# Substitutions in a minibinder against a Corynebacterium DUF2020 protein

The target was a DUF2020 domain-containing protein from Corynebacterium, and the binder was an 81-residue minibinder.

Target sequence: MRLRLLTSLVAVCALAAGCSQGSSLTTPTLSPPPQSSDPQAAPAAPAGDGLPVDAVPDTSRDASDTCPYLEPQFVAETNGQVVTGVGIDGRFDPPACQFWSYPEEPQLTVTVRRMDSFDEAMAVVDWAAPIEQTAPADEPEGWDGGRFGGGEVPGRSGAGYAVAKDNVAVVVLTNQDESFKAEVVAQHVIATLGL

Starting binder: MREVRQRPGETDEEYEAKLALYEELEPHMPEARRAYLAGEYTGEEKQRVIDAFEAYYAPGIGAEAHRRLEEAIETFERLLA

In silico complex, binder last:
């Protein structure tokens, strides 16, 4: 191929031609799979809900939102801090919810992911609660995942509880050190949503 | 009894001692969870019960883990006696 290439072609690519070159426009070019893809890096393929496995909520303490499945009073009683702000992120369905007290970081974050399979839901759990740094989580009955206390997972200063059943993952992160607080919230969310 | 895995850096002796503490703690867990979820603990007792649950679910390893589990057993023996 080298002997004359110049290019075009074929590839349509160039064109040629003959094509065939395309032409055309070649590029023209009917398809098997399209050739245009993002060349930058291995893409973070979206999961079955259209978001990456590692998607995190992006909300604001000043949003004055209402979490449709979790009451601020329940959060305050369970997590031990007054709620001064609520934000939701509608990219998630149901929306993700974040709750603040007086510190700048959220006191509690809840994410519910409805995926295409158990494997995808467990991928969210494994991202939130990596098996090498966490203990098993198994509440409520039928759910599986991981739990951790504050400071136990690199990059997470607080505790967490992450579980999946069927195609659903529920992740609760708290600024508190006790994973049991996150578990109580997770169980309440699961019951309220009928999961 | 809940599954307890030996963690990286935990010796066999530390792990066996941890399992013995879990065996002693486990019988308290159903009533302690029921009472907590029913709102029966308040104030300092509520925090001590939360600490005991965390020791049960994520004690860590070594002497600190054993201490946390021993405190959890004492907490429940006092509160559920």
């Amino acid at each position: 191929m080298r002997l004359r290439l110049l290019t075009s072609l074929v590839a349509v690519c160039a064109l040629a031609a003959g094509c065939s070159q395309g032409s055309s426009l070649t590029t023209p070019t009917l398809s098997p799979p399209p050739q245009s893809s993002d060349p930058q890096a291995a893409p973070a393929a979206p999961a079955g809900d259209g978001l990456p496995v590692d998607a995190v909520p992006d909300t604001s303490r000043d949003a004055s939102d209402t979490c449709p499945y979790l009451e601020p009073q329940f959060v305050a009683e369970t997590n031990g801090q007054v709620v001064t702000g609520v934000g939701i992120d509608g990219r998630f369905d149901p929306p993700a919810c974040q709750f603040w007290s007086y510190p700048e970081e959220p006191q509690l974050t809840v994410t519910v992911r409805r995926m295409d399979s158990f494997d995808e839901a467990m991928a969210v759990v494994d991202w939130a609660a990596p098996i090498e740094q966490t203990a098993p989580a198994d509440e409520p009955e039928g759910w599986d995942g991981g739990r951790f206390g504050g400071g136990e997972v690199p990059g997470r200063s607080g505790a967490g509880y992450a579980v999946a059943k069927d195609n659903v993952a529920v992740v609760v992160l708290t600024n508190q050190d006790e994973s049991f607080k996150a578990e109580v919230v997770a169980q309440h969310v699961i019951a309220t949503l009928g999961l | 009894m809940r599954e307890v895995r030996q963690r990286p850096g935990e010796t066999d002796e530390e792990y066996e001692a941890k399992l013995a503490l879990y065996e002693e703690l486990e019988p308290h867990m159903p009533e302690a969870r029921r009472a907590y979820l029913a709102g029966e603990y308040t104030g300092e007792e509520k925090q001590r019960v939360i600490d005991a649950f965390e020791a049960y679910y994520a004690p860590g390893i070594g002497a600190e883990a054993h201490r946390r589990l021993e405190e959890a057993i004492e907490t429940f023996e006092r509160l559920l006696a």

The site included a target helix bearing the hydrophobic F180 and V184, with acidic E178 and E183 close by. Alongside lay a strand carrying R147, a loop running from A129 to P136, and another loop bearing E152. Every structure and binding outcome here was computed, and none was measured.

## Y36A + K46R + Y57R

In the starting design, which served as the first lead, binder Y36 rested against target F180 and V184, K46 hydrogen-bonded to the backbone of target E77, and Y57 lay against target R147. Predicted engagement of the target waned with these substitutions, and no reliable complex emerged. Removing an aromatic ring from a hydrophobic patch and placing arginine beside arginine were both plausible costs, though their effects could not be separated.

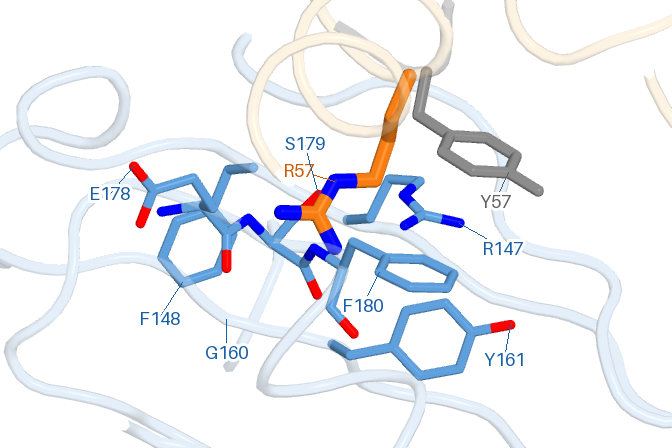
Y57R near target R147, S179 and F180, with the old side chain gray, the new one orange and target residues blue. Throughout, dashed lines are the polar contacts of just the one model drawn; the discussion ignores those that don't recur across predictions.

## R5F + E54N + A58H

Binder R5 contacted target I131, and A58 grazed target E152. Binder E54 hydrogen-bonded to target S179 while sitting near the target acids E152 and E178. For this variant, predicted binding was lower, and its placement was uncertain. Asparagine should have eased the charge repulsion, but may have been too short to preserve the hydrogen bonds.

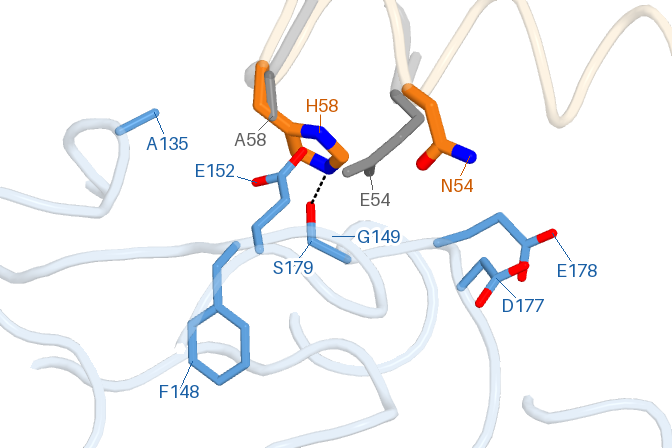
A58H and E54N with target E152, E178 and S179.

## V4L + Y41F

Neither V4 nor Y41, both in binder loops, had a consistent partner on the target. Modelled affinity moved downward with this pair, leaving no dependable binding geometry. The contacts did not explain why.

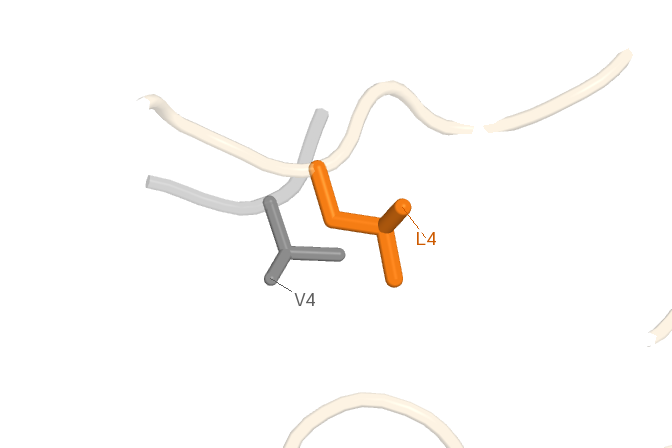
V4L, with no target residue near enough to be drawn.

## F53Y + E54N + Y57R

Along the binder's second helix, F53 met target F180, E54 bonded to target S179, and Y57 leaned on target R147. Adding these substitutions was predicted to weaken binding, and the binder could not be placed with confidence. E54N and Y57R had each appeared in an earlier unfavorable combination, which made them suspect, but a new hydroxyl beside the target's phenyl ring could also have been costly.

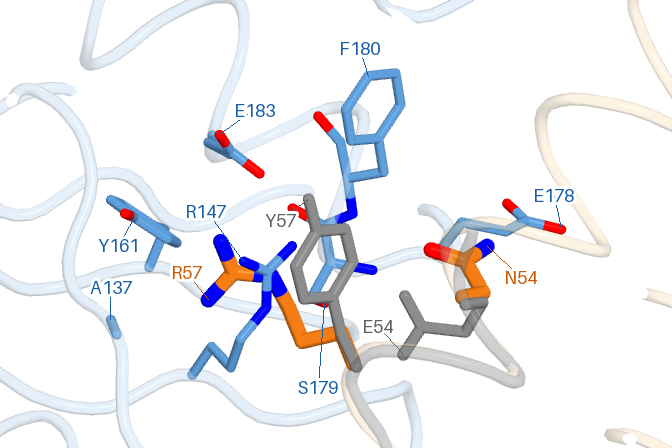
Y57R and E54N with target R147, E178, S179 and F180.

## R2T + Q47Y + Y57K

Binder R2 hydrogen-bonded to the backbone of target P136, Q47 brushed target E178, and Y57 lay against target R147. Computed engagement fell in this variant, with no well-defined complex. Every variant with a cation at position 57 had now fared worse, consistent with repulsion from target R147, although none changed that position alone.

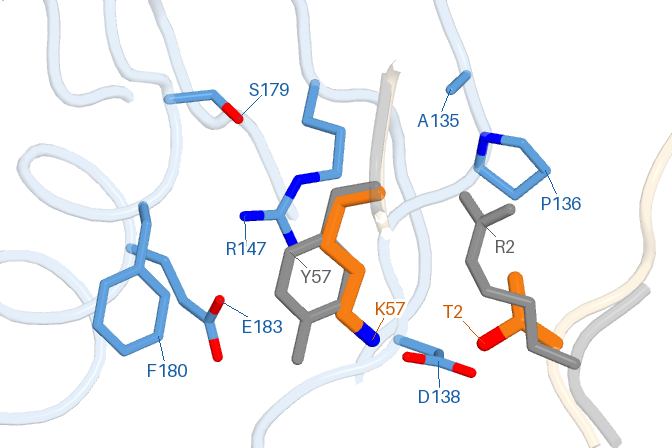
Y57K and R2T with target P136, R147 and F180.

## R33M + L37F + F53I

On the binder's first helix, R33 formed salt bridges with target E139 and E183, and L37 touched target V184. On the second, F53 contacted target F180. Expected binding was lower for this combination, and no trustworthy arrangement was found. Methionine could not replace the charge pairing, and reshaping neighboring hydrophobic side chains together may also have spoiled their fit.

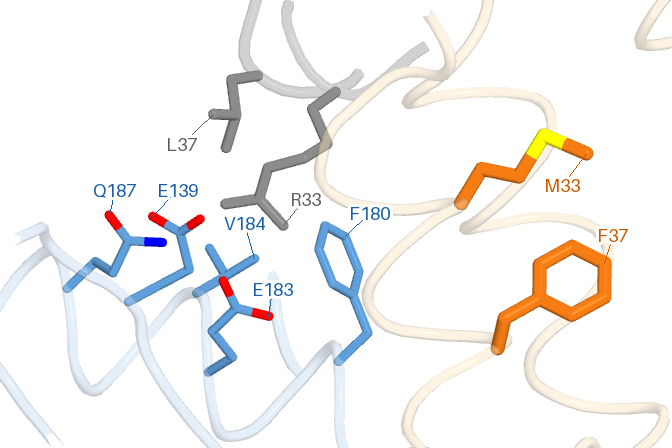
R33M and L37F with target E139, F180, E183 and V184.

## R5Y + R33W

Aromatic rings replaced binder R5, which lay on target I131, and R33, which paired with target E139 and E183. The predicted direction for binding was downward, and the bound geometry was unresolved. As with methionine, a neutral residue at position 33 probably left the target's carboxylates without a partner, though R5Y may have contributed.

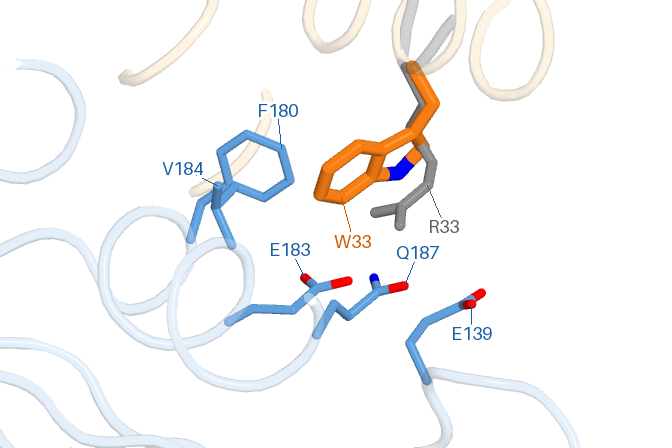
R33W with target E139, F180 and E183.

## E3I + Y36L

Binder E3 only skimmed target P136, whereas Y36 covered target F180 and V184. Introducing this pair was expected to loosen binding, and it yielded no convincing complex. Leucine kept position 36 hydrophobic but, like alanine, may have lacked the reach and broad face of tyrosine. An effect of E3I could not be excluded.

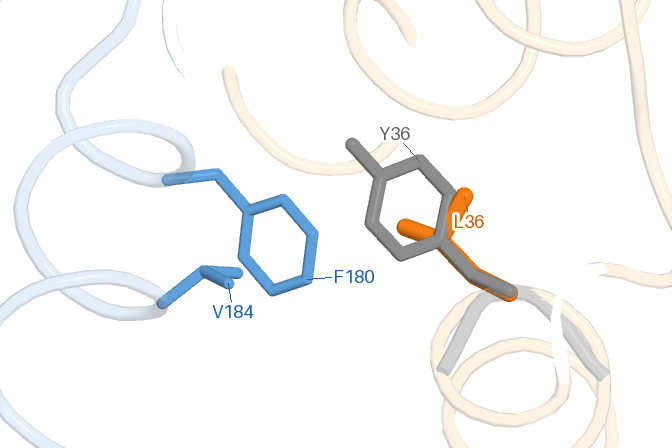
Y36L with target F180 and V184.

## M1R + P59L

Binder M1, at the amino terminus, and P59, in the loop after the second helix, made no persistent target contacts. Predicted engagement intensified greatly, and this variant replaced the starting design as the current lead.

Binder L59 nestled against target T134, A135 and E152, and its backbone hydrogen-bonded to E152, while R1 found no steady partner. The binder shifted, bringing R33 and L37 onto target F180. In exchange, R33 lost its salt bridge to target E139 and approached the like charge of target R147, and E54 lost its bond to the target S179 backbone. P59L looked the likelier contributor, since leucine offers both a projecting hydrophobic side chain and the backbone NH that proline lacks, but it was not tested alone.

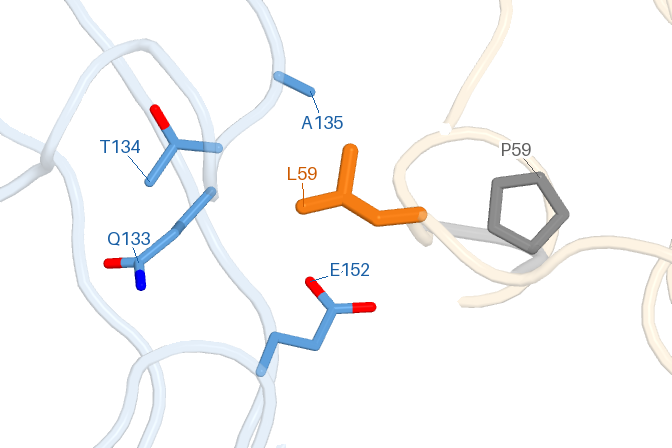
P59L with target Q133, T134, A135 and E152.

## I50A + L59P

In the current lead, binder I50 sat against target E178 and F180, and L59 engaged target T134, A135 and E152. For this variant, computed binding was far lower, with no credible docking arrangement. Proline necessarily removed the backbone donor at position 59, and alanine probably left a gap beside target F180. Either could have accounted for much of the loss.

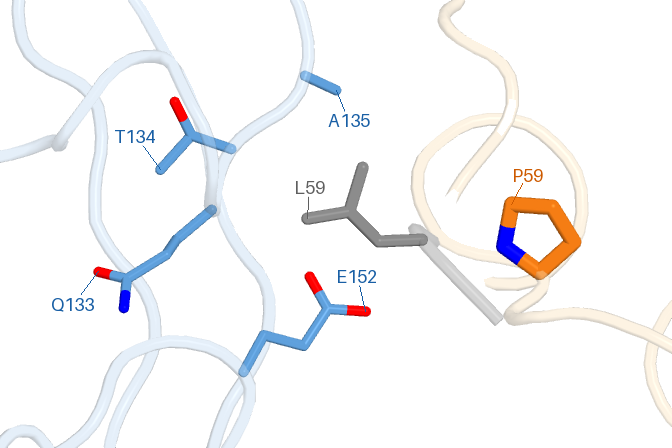
L59P with target T134, A135 and E152.

## F53L

Binder F53, on the second helix, met the ring of target F180. With leucine there, modelled affinity moved upward, and the substitution was carried forward.

L53 kept that contact, and the binder repositioned so that E54 lay against target S179 and hydrogen-bonded to its side chain and backbone. The smaller, more flexible leucine may have let the helix settle into better hydrogen-bonding geometry while still covering the target's ring.

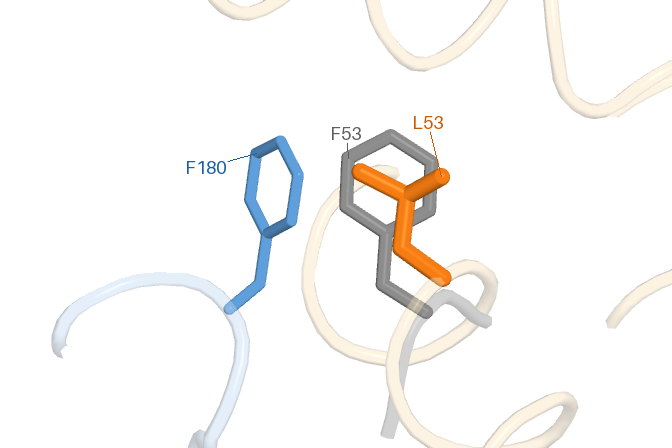
F53L with target F180.

## R7N

Binder R7 reached from the amino-terminal loop to hydrogen-bond with the backbone of target E132. Putting asparagine there was predicted to make binding weaker, so the current lead stood.

N7 made no lasting contact. The binder moved, with L59 gaining target P136 and I61 gaining target T134 and A135, while L37 left target V184 and R33 drew away from target R147. The cost may have come from this rearrangement as much as from the missing hydrogen bond.

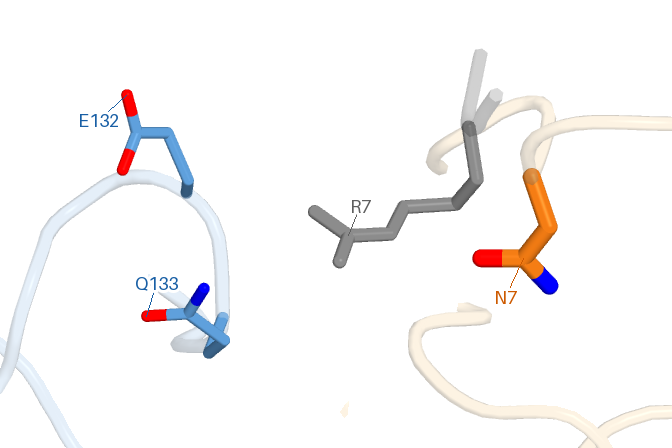
R7N with target E132 and Q133.

## R7Y + A35R

This variant again replaced binder R7, the partner of the target E132 backbone, and also changed A35, a first-helix residue with no regular target contact. Engagement strengthened in the prediction, and both substitutions entered the current lead.

The binder shifted, but neither Y7 nor R35 held onto the target, so the contacts left the gain unexplained. The hydrogen bond from position 7 was evidently dispensable in this setting.

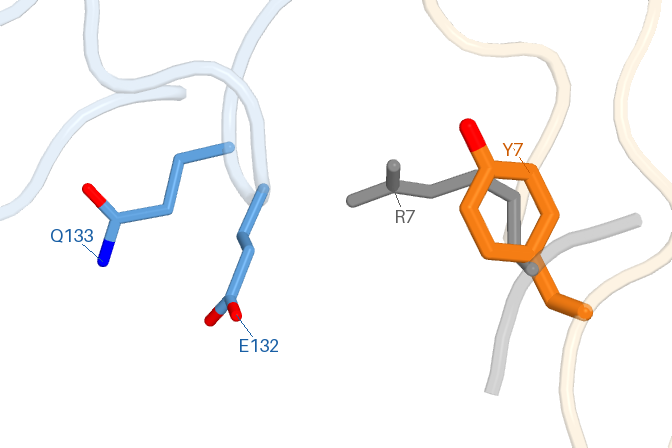
R7Y with target E132 and Q133.

## L53G

Binder L53 lay against target F180. For glycine at this position, predicted binding was much lower, and no reliable complex remained. Glycine removed the hydrophobic side chain and probably destabilized the helix as well. Taken with F53L, this suggested that the position needed a medium-sized nonpolar group, and that smaller was better only up to a point.

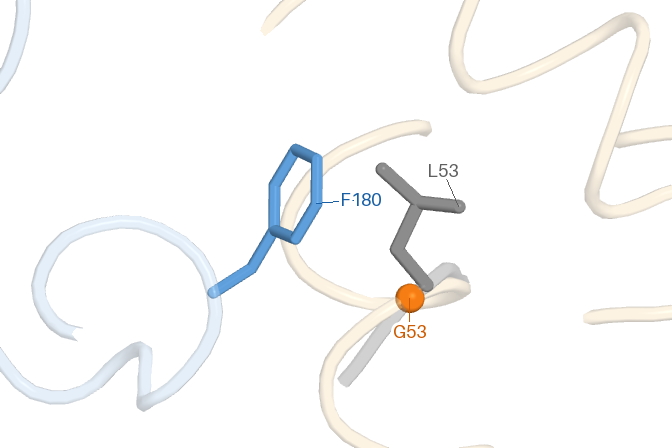
L53G with target F180.

## Y7R + A17R + Y22R

Binder Y7, in the loop, and A17 and Y22, in the first helix, all lacked stable target contacts. With arginine at each, computed affinity rose, and this variant became the current lead.

The restored R7 only brushed target Q133 and E152, and R17 and R22 had no steady partners. The clearest change was at binder R2, which gained a salt bridge to target D126 and hydrogen bonds to the target backbone at A129 and G145. Meanwhile, binder Q47 lost a hydrogen bond to target E178. Extra positive charge may have suited this acidic target, but no single substitution could be credited.

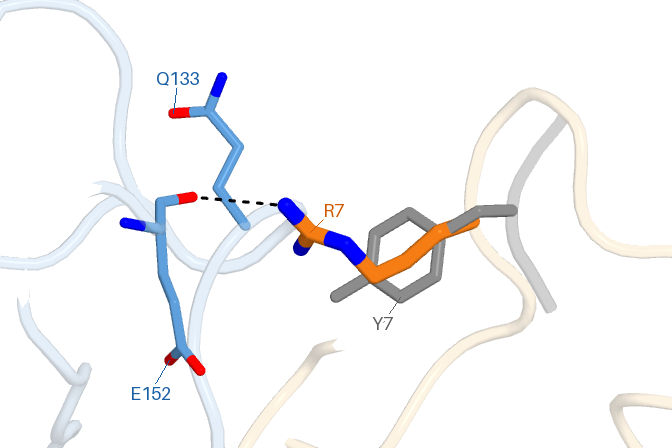
Y7R with target Q133 and E152.

## L59Y

Binder L59 contacted target T134, A135 and E152, with a backbone hydrogen bond to the last. Tyrosine was expected to leave binding about the same, and leucine was retained.

Y59 spread along target E132 through A135 and kept the backbone bond, while binder R2 lost its bond to target G145. The larger ring brought no clear benefit, perhaps because leucine already supplied the backbone donor and enough cover for the loop.

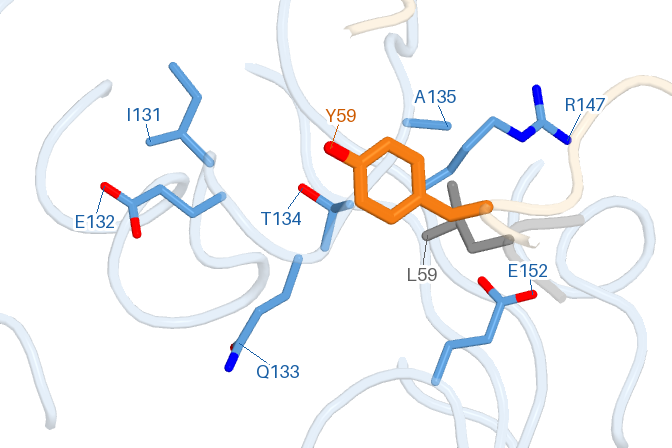
L59Y with target E132, Q133, T134, A135 and E152.

## R1K

Binder R1 had no consistent contact with the target. Modelled engagement persisted essentially unchanged with lysine, and the current lead kept arginine. K1 made only a glancing approach to target D144, as seemed reasonable for an exchange of like charges at the edge of the interface.

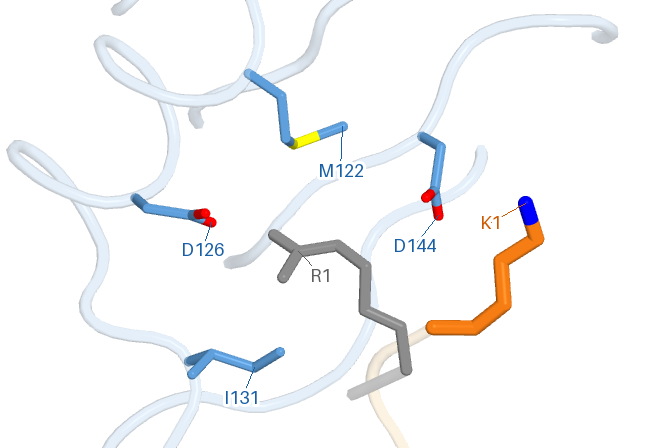
R1K with target M122, D126, I131 and D144.

## R2V + I50Y + E54F

Binder R2 now paired with target D126, hydrogen-bonded to target A129, T134 and G145, and lay along target I131 and P136. Binder I50 contacted target E178, F180 and K181, while E54 hydrogen-bonded to target S179 and the F180 backbone. For this variant, predicted binding was far lower, and the binder had no settled position. Valine and phenylalanine side chains could supply none of those polar bonds, and tyrosine may have crowded position 50, but the individual costs remained unknown.

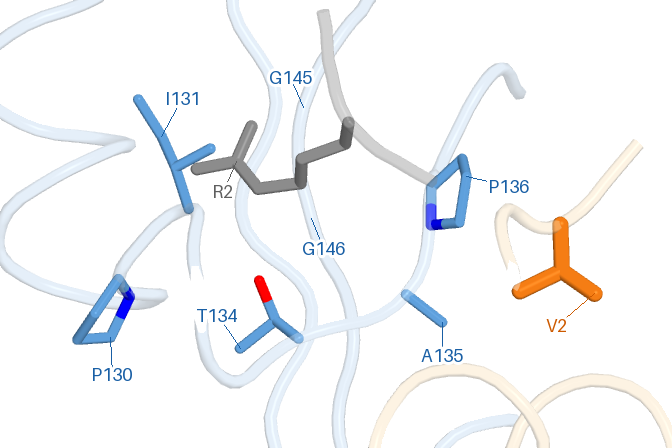
R2V with target I131, T134, P136 and G145.

## The best design and what this target wants

The best design was the lead established by Y7R + A17R + Y22R. Relative to the start it carried M1R + A17R + Y22R + A35R + F53L + P59L, and it was predicted to bind far better, through a confidently modelled interface.

Final binder: RREVRQRPGETDEEYERKLALREELEPHMPEARRRYLAGEYTGEEKQRVIDALEAYYALGIGAEAHRRLEEAIETFERLLA

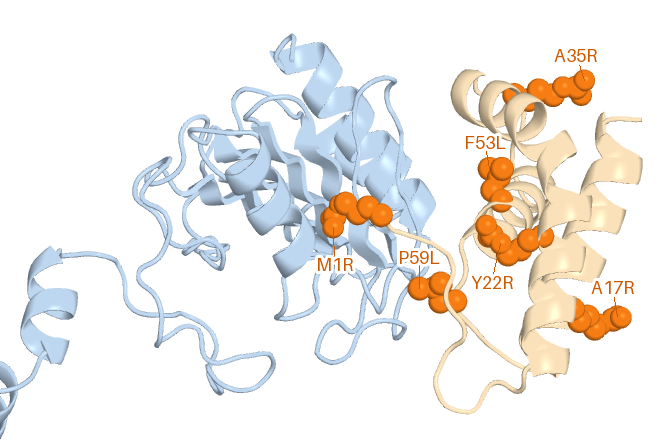
The whole final complex, with the target pale blue, the binder pale orange and side chains that differ from the start as orange spheres.

The predictions favored a hydrophobic cluster around target F180, built from binder Y36, L37, I50 and L53, with L37 also reaching target V184. The cleanest evidence was at position 53, where leucine outperformed phenylalanine and far outperformed glycine. At binder position 59, leucine and tyrosine served about equally, each covering target T134 and A135 and offering a backbone NH to target E152.

Around that core, the favored binder kept R2 for target D126 and the nearby backbone, R33 for target E183, E54 for the start of the target helix at S179, and Y57 against target R147. These preferences were less certain, because the positions were only changed in combinations. The same caution applied to the added arginines outside the interface.

The predictions argued against glycine at binder position 53 and asparagine at 7. More tentatively, they disfavored proline at 59, a cation at 57, smaller side chains at 36 and 50, and loss of the charged, hydrogen-bonding groups at 2, 33 and 54.